The binder, a nanobody, covers a helical surface and an adjoining loop near the C-terminal end of a bacterial acyl-(acyl-carrier-protein)--UDP-N-acetylglucosamine O-acyltransferase. The patch mixes aliphatic side chains with basic and acidic ones. All structures and binding effects described here come from computation, and none has been measured.

Target sequence: MAYAHIAHDCVVGSNVIMANCATLAGHVEVDNYVIFGGLCAVHQFCRIGKYAFISGLTGIPKDVPPYIIAAGPRAKPYGLNVVGLERHNFSKEEILILKKAYRLLFRSSLPLNTSLKIIQEELEGKHIEELVDFITNSKRGICR

Starting binder sequence: EVQLVESGGGLVQAGGSLRLSCVASGITLSDDINAWYRQPPGNERDWVATIYSKGTLYADSVKGRFTVSRDNAKNTLYLQMNSLEPEDTATYYCWDLDDPIWGQGTLVTVSS

Predicted structure:
């Protein structure tokens, strides 16, 4: 896309889409199937989880978990990226499980570690494992 | 329509006990994740306790004094509050993961 910029030492996965003027600072990691809206900016050393959708004009100061929509000048979660997941043939059951995880993480006001404990014990699946691994390995913390 | 109706609050002396109830309608509480929150006067809503398939979890401030439980036949969530302290004074709310709406709550006032 026109004027998209990827700074030094970034790692960009497969099937990533960057709209006009989307900008990654240095040492950014972008997993597979991430979509950036136009004029997004990602702070150095941030990680963007697979299947995330970054709305236009979004500033990203911290890690963005997989499967979510992030928006705003200091990115906040705006829900699960259901449209993107459906287009990539996630089953209705997989999406429902991810919605439960999303609610526990971002809509419950639980402490993060309490949310993760419940998710690991109550919800199953490869996508849940990836979500939990991403969050527990986040060094900068996640956008919340 | 989904509703969660809290009851059982009131005025109690420090050291006393109360049992709060939350009756659900329009949803079934069993096999879901339910929680109690409280909002002290002039403060934000705080998490108190959660019940889920693997057991129960409690905020540190209430651990050992409060117990969350469910009665599936009555579709009711309970909070047993023992050894109450003035700092437990708050409006108490129940919560369900699948339908995260708030009711009116039930006021608990703990006097010294």
């Amino acid at each position: 896309m026109a004027y998209a910029h990827i700074a030094h030492d970034c790692v960009v996965g497969s099937n990533v889409i960057m709209a006009n003027c989307a900008t990654l600072a240095g040492h950014v990691e972008v997993d597979n199937y991430v979509i950036f809206g136009g004029l997004c900016a990602v702070h150095q050393f941030c990680r963007i989880g697979k299947y995330a959708f970054i709305s236009g004009l979004t500033g990203i100061p911290k890690d963005v978990p997989p499967y979510i929509i992030a928006a705003g000048p200091r990115a906040k979660p705006y829900g699960l990226n259901v449209v993107g997941l459906e287009r990539h043939n996630f089953s209705k059951e997989e999406i429902l499980i991810l919605k439960k995880a999303y609610r526990l993480l971002f809509r419950s006001s639980l402490p993060l570690n309490t949310s993760l404990k419940i998710i690991q014990e109550e919800l199953e699946g490869k996508h849940i494992e990836e979500l939990v691994d991403f969050i527990t390995n986040s060094k900068r913390g996640i956008c919340r | 329509e989904v509703q969660l109706v809290e009851s059982g609050g009131g005025l109690v002396q420090a050291g006393g006990s109360l049992r709060l109830s939350c009756v659900a309608s329009g949803i079934t509480l069993s096999d879901d994740i339910n929680a109690w929150y409280r909002q002290p006067p002039g403060n934000e809503r705080d998490w108190v306790a959660t019940i889920y398939s693997k057991g129960t979890l409690y905020a540190d401030s209430v651990k050992g004094r409060f117990t969350v439980s469910r009665d599936n036949a009555k579709n009711t969530l309970y909070l047993q509050m023992n050894s109450l302290e003035p700092e437990d004074t708050a409006t108490y709310y129940c919560w369900d993961l699948d339908d995260p709406i708030w009711g009116q709550g039930t006021l608990v006032t703990v006097s010294s």

Numbering runs sequentially along each chain rather than following an antibody scheme. Every edit is in the binder, and each step is compared with the baseline, the best design up to that point.

## Step 1: positions 52 and 97

Changing tyrosine 52 to leucine in CDR2 and leucine 97 to tyrosine in CDR3 is expected to reduce affinity greatly. In the baseline, Tyr52 lies against target Ile118 and Glu121 and hydrogen-bonds to the latter, while Leu97 rests on target Lys100, Arg103 and Leu104. The variant cannot be placed reliably, so its contacts are unknown.

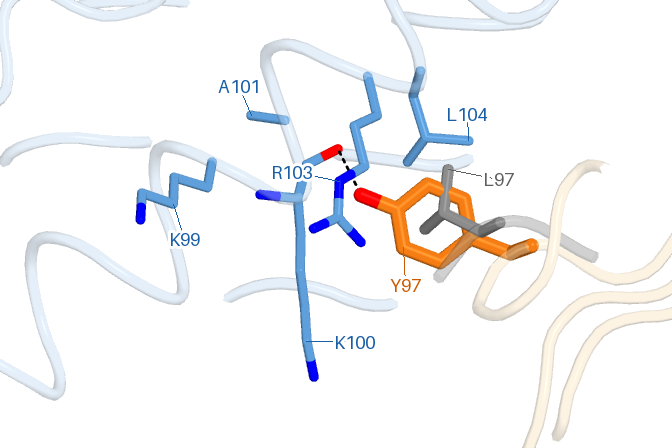
Leucine 97 to tyrosine near target Lys100, Arg103 and Leu104, with the old side chain gray, the new one orange and target residues blue. Throughout, dashed lines are the polar contacts of just the one model drawn; the text counts only contacts that most of the models share.

## Step 2: positions 57 and 97

Leucine 57 to phenylalanine in CDR2, with leucine 97 to phenylalanine, is also expected to reduce affinity sharply. Leu57 normally meets target Lys117 and Ile118. Rigid rings may fit poorly where the two leucines sit, but no dependable binding mode emerges to test this.

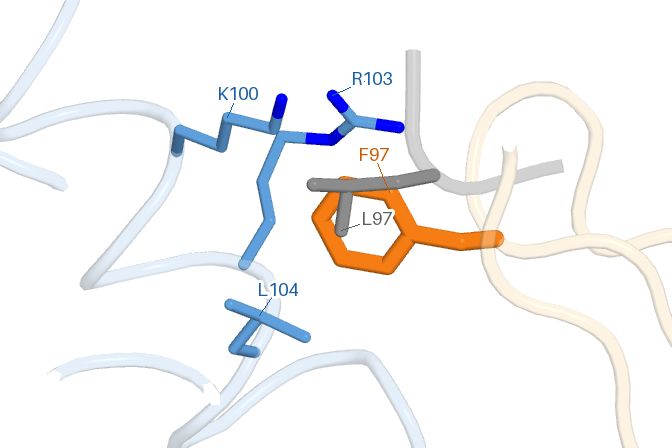
Leucine 97 to phenylalanine beside target Lys100, Arg103 and Leu104.

## Step 3: positions 52 and 97

A large drop in predicted affinity follows tyrosine 52 to asparagine and leucine 97 to proline. The binder's placement is again uncertain. Asparagine lacks the ring that covers target Ile118, and proline constrains the CDR3 backbone, so either could be responsible.

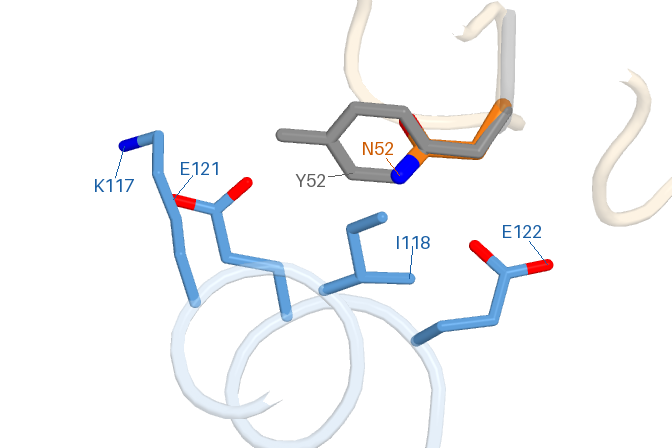
Tyrosine 52 to asparagine, overlaid on the earlier pose, near target Ile118, Glu121 and Glu122.

## Step 4: positions 50 and 97

Threonine 50 to tryptophan in CDR2, paired with leucine 97 to aspartate, is expected to reduce affinity. Thr50 only grazes target Leu110 and Ile118, whereas tryptophan packs against both and reaches Leu104 and Ser108. Asp97, however, trades the leucine's packing for a backbone hydrogen bond to target Arg103. Binder Trp47, Leu57 and Trp95 each lose a contact, so the added bulk may come at a cost.

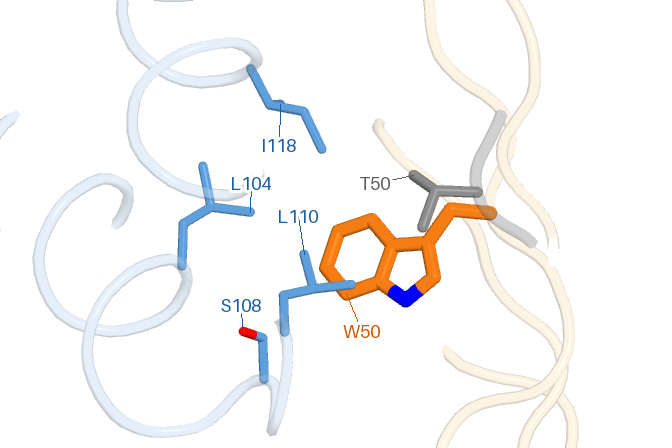
Threonine 50 to tryptophan among target Leu104, Ser108, Leu110 and Ile118.

## Step 5: positions 33 and 52

With isoleucine 33 to leucine in CDR1 and tyrosine 52 to glutamate, expected affinity falls steeply. Ile33 originally touches target Leu104, Ile118 and Glu122. The variant has no trustworthy pose, though a carboxylate at 52 would plausibly be repelled by target Glu121 and Glu122.

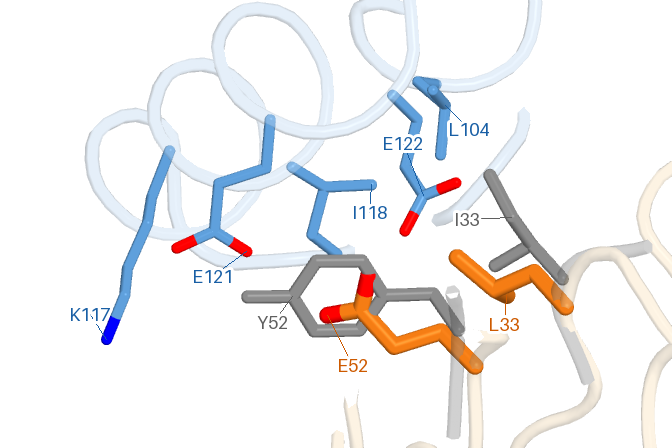
Tyrosine 52 to glutamate and isoleucine 33 to leucine near target Leu104, Ile118, Glu121 and Glu122.

## Step 6: positions 54 and 95

Lysine 54 to methionine in CDR2 and tryptophan 95 to tyrosine in CDR3 are together expected to reduce affinity. Methionine still lies against target Glu121 but offers it no positive charge. The smaller Tyr95 loses the tryptophan's contact with target Ser108, and the salt bridge from binder Asp98 to target Arg103 disappears.

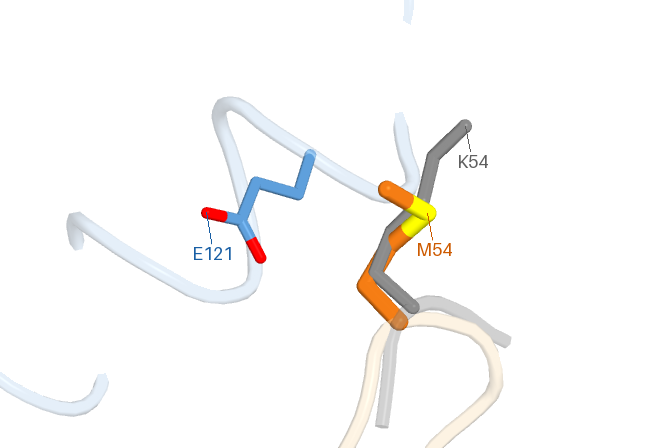
Lysine 54 to methionine next to target Glu121.

## Step 7: positions 53 and 97

Lower affinity is predicted for serine 53 to valine in CDR2 with leucine 97 to glutamate. Ser53 makes backbone and side-chain hydrogen bonds to target Glu122, which valine merely touches, although binder Lys54 gains a backbone bond there. Glu97 forms a salt bridge with target Arg103 but gives up the leucine's packing. The new polar contacts apparently fail to cover the losses.

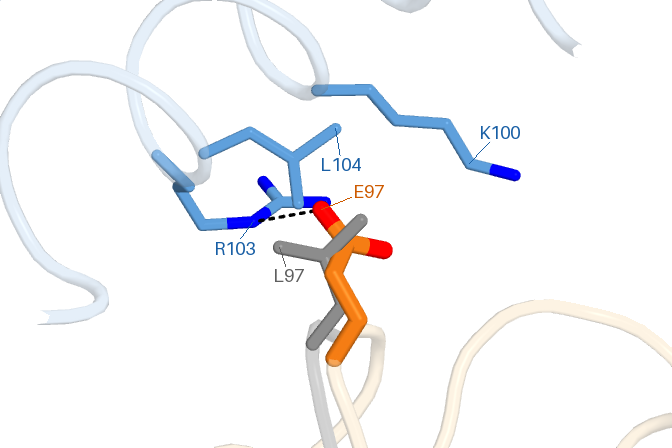
Leucine 97 to glutamate beside target Lys100, Arg103 and Leu104.

## Step 8: positions 33 and 57

The pairing of isoleucine 33 to arginine and leucine 57 to serine is expected to reduce affinity. Arginine keeps the isoleucine's contacts and adds a salt bridge to target Glu122, but brings its charge close to target Lys100. Ser57 only brushes target Thr114 and Lys117, and binder Leu97 and Asp98 both lose hold of target Arg103. Repulsion and thinner packing may each contribute.

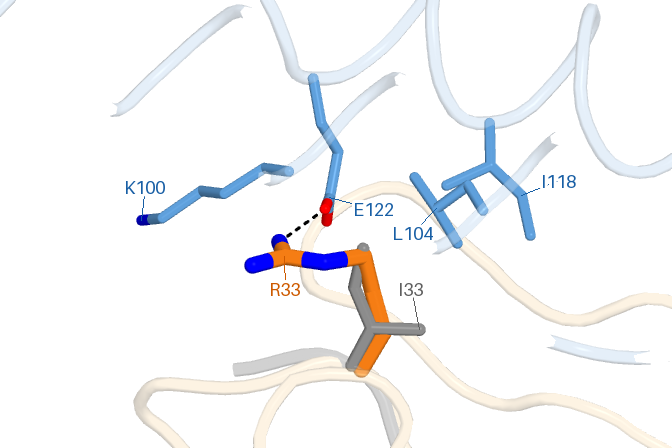
Isoleucine 33 to arginine among target Lys100, Leu104, Ile118 and Glu122.

## Step 9: positions 53 and 97

Serine 53 to threonine with leucine 97 to asparagine is expected to leave affinity about the same. Threonine retains a hydroxyl and both hydrogen bonds to target Glu122. Asn97 touches only target Leu104, a loss perhaps offset as binder Thr50 settles on target Ile118 and Tyr52 on Glu122. The starting design remains the baseline.

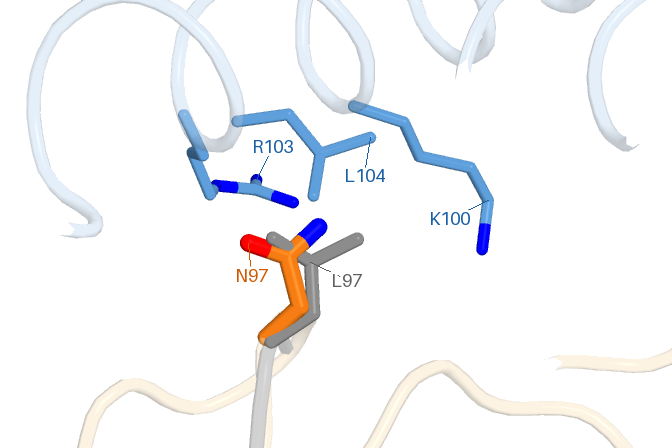
Leucine 97 to asparagine near target Lys100, Arg103 and Leu104.

## Step 10: positions 52 and 54

Tyrosine 52 to tryptophan and lysine 54 to tyrosine are expected to reduce affinity severely. Both original residues contact target Glu121, and the edits add bulk there while removing a complementary charge. Without a credible modelled complex, that explanation is tentative.

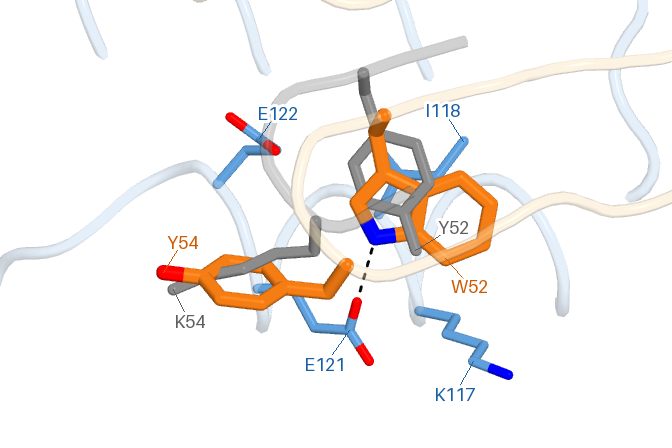
Tyrosine 52 to tryptophan and lysine 54 to tyrosine near target Ile118, Glu121 and Glu122.

## Step 11: positions 30 and 50

Serine 30 to glutamate in CDR1 and threonine 50 to phenylalanine are expected to enhance affinity. Position 30 makes no stable contact before or after. Phe50 turns a glancing contact with target Leu110 into hydrophobic packing, and binder Asp46 gains a hydrogen bond to target Ser109, while Ile33, Trp47 and Leu57 each shed a contact. The ring is the likelier contributor, though it is not tested alone. Both edits enter the baseline.

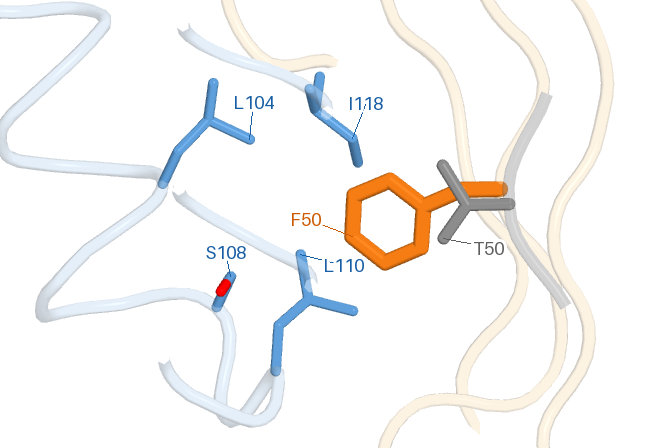
Threonine 50 to phenylalanine among target Leu104, Ser108, Leu110 and Ile118.

## Step 12: positions 97 and 98

Leucine 97 to methionine with aspartate 98 to glutamate, both in CDR3, is expected to reduce affinity greatly. Met97 keeps the contacts with target Lys100 and Arg103 but misses Leu104. Glu98 preserves the salt bridge that Asp98 makes to target Lys100 in this baseline, and binder Asp46 loses its bond to target Ser109. These modest differences hardly explain so large an effect.

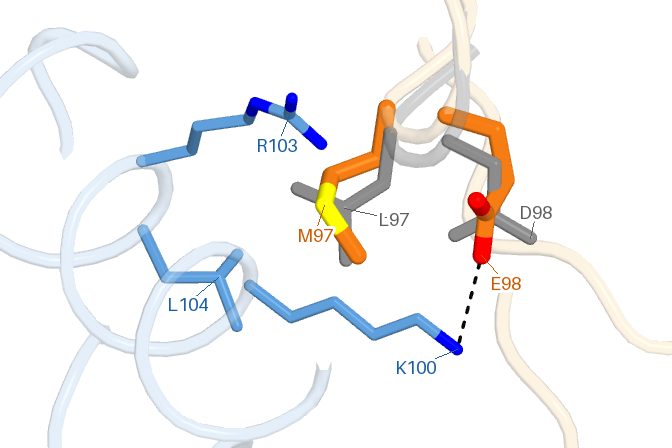
Leucine 97 to methionine and aspartate 98 to glutamate beside target Lys100, Arg103 and Leu104.

## Step 13: positions 53 and 98

Predicted affinity rises with serine 53 to lysine and aspartate 98 to methionine. Lys53 hydrogen-bonds to target Glu122 through the backbone, replacing the serine's side-chain bond, and adds positive charge near an acidic patch. Binder Lys54 now bonds to target Glu122 and forms a salt bridge with Glu124. Met98 exchanges a salt bridge for packing along target Lys99, Lys100 and Arg103, whose long aliphatic stems can suit a nonpolar partner. Both edits are carried forward.

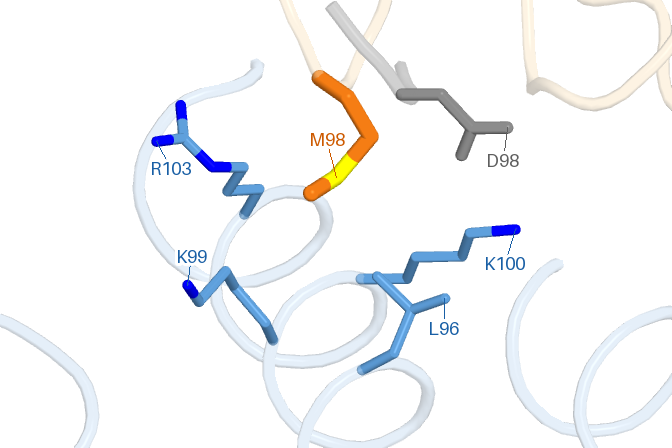
Aspartate 98 to methionine near target Lys99, Lys100 and Arg103.

## Step 14: positions 33 and 54

Isoleucine 33 to asparagine together with lysine 54 to arginine is expected to reduce affinity by a wide margin. Asn33 hydrogen-bonds to target Glu122 but abandons the isoleucine's packing on that residue and Leu104. Arg54 rests on target Glu121 without the lysine's bonds to Glu122 and Glu124, suggesting that charge alone does not preserve this geometry.

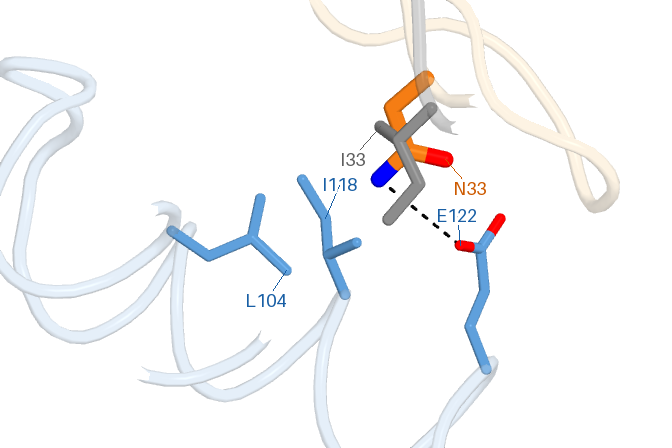
Isoleucine 33 to asparagine near target Leu104, Ile118 and Glu122.

## Step 15: positions 57 and 98

For leucine 57 to phenylalanine with methionine 98 to aspartate, the prediction is reduced affinity. Leu57 spans target Thr114, Lys117 and Ile118, but the ring reaches only Thr114. Asp98 replaces the methionine's packing with salt bridges to target Lys100 and Arg103, which seemingly do not make up for the lost nonpolar contact.

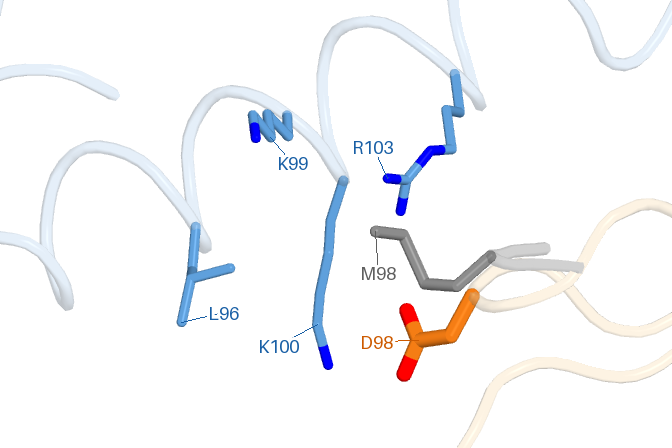
Methionine 98 to aspartate beside target Lys99, Lys100 and Arg103.

## Step 16: positions 98 and 100

Methionine 98 to aspartate, now with proline 100 to aspartate in CDR3, is expected to enhance affinity. Asp98 forms a salt bridge with target Lys100 and a backbone hydrogen bond to Arg103. Where binder Pro100 scarcely reaches target Arg103, Asp100 packs against it and forms salt bridges with both Arg103 and Arg107. Binder Tyr52 loses its hydrogen bond to target Glu121, but matching two carboxylates to the basic cluster probably outweighs this. Comparison with step 15 suggests that the effect of Asp98 depends on its accompanying edit. The pair joins the baseline.

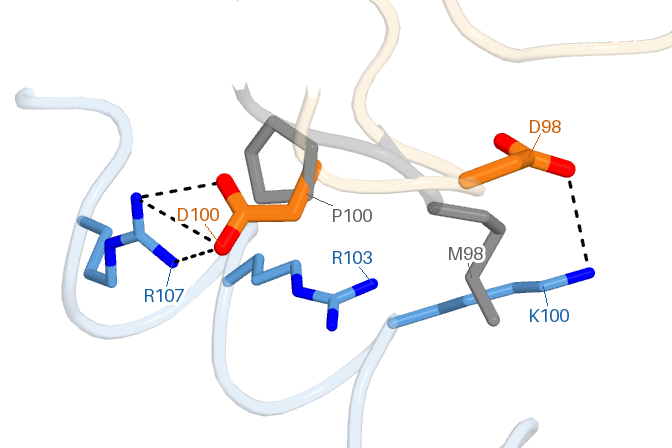
Methionine 98 to aspartate and proline 100 to aspartate near target Lys100, Arg103 and Arg107, with the old binder overlaid on the new pose.

## Step 17: positions 50 and 100

Phenylalanine 50 to leucine and aspartate 100 to glutamate are expected to reduce affinity. Leu50 keeps the contact with target Leu110 and adds Ile118, but framework residues Tyr37 and Trp47 lose packing on target Ser108 and Ser109, respectively. The longer Glu100 retains the salt bridge to target Arg107 only, so aspartate may be better sized to engage both arginines.

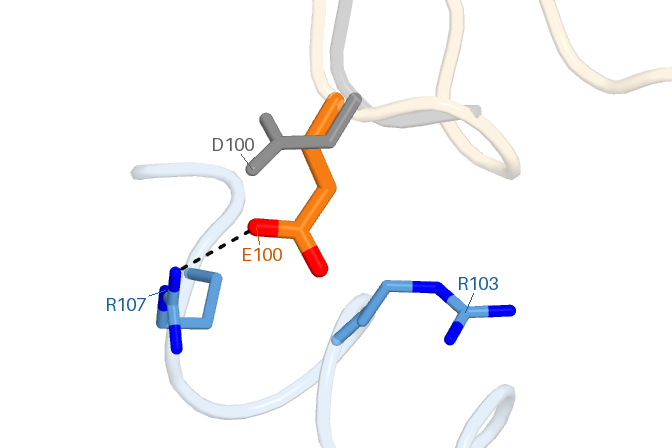
Aspartate 100 to glutamate near target Arg103 and Arg107, with the old binder overlaid on the new pose.

## Step 18: positions 52 and 100

Expected affinity declines with tyrosine 52 to phenylalanine and aspartate 100 to tyrosine. Phe52 reproduces the tyrosine's packing on target Ile118 and Glu122. Tyr100 lies against target Arg103 and Arg107 but cannot form salt bridges, and binder Trp95 loses contact with Arg103. The missing charge is the more probable cause.

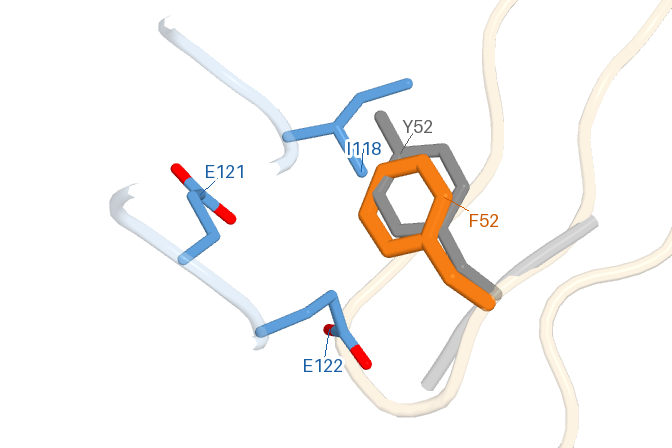
Tyrosine 52 to phenylalanine beside target Ile118, Glu121 and Glu122.

## The final design and the target's preferences

The best design is that of step 16. It carries Glu30, Phe50, Lys53 and Asp100, with position 98 back at aspartate. Its interface is modelled with confidence, and its predicted affinity is far above that of the start.

Final binder sequence: EVQLVESGGGLVQAGGSLRLSCVASGITLEDDINAWYRQPPGNERDWVAFIYKKGTLYADSVKGRFTVSRDNAKNTLYLQMNSLEPEDTATYYCWDLDDDIWGQGTLVTVSS

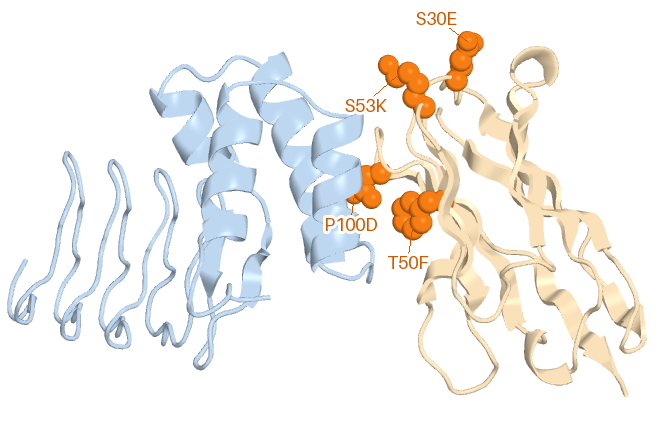
The final complex, with the target pale blue, the binder pale orange and side chains that differ from the start shown as orange spheres.

The predictions favor a nonpolar center flanked by complementary charges, although paired edits leave individual contributions uncertain. In the center, binder Phe50 and Trp47 cover target Leu110, Tyr37 and Trp95 meet Ser108, and Tyr52 covers Ile118. Binder Ile33, Leu57 and Leu97 supply aliphatic packing around it. On the basic flank, aspartates at binder positions 98 and 100 suit target Lys100, Arg103 and Arg107. On the acidic flank, lysines at 53 and 54 face target Glu121 and Glu122, with backbone hydrogen bonds to the latter.

The predictions disfavor variants that replace binder Tyr52, Ile33 or Lys54, put rings at 57 or 97, or place an acid at 97, although asparagine there is tolerated alongside Thr53. They also argue against lengthening either CDR3 aspartate to glutamate or removing the charge from binder Asp100.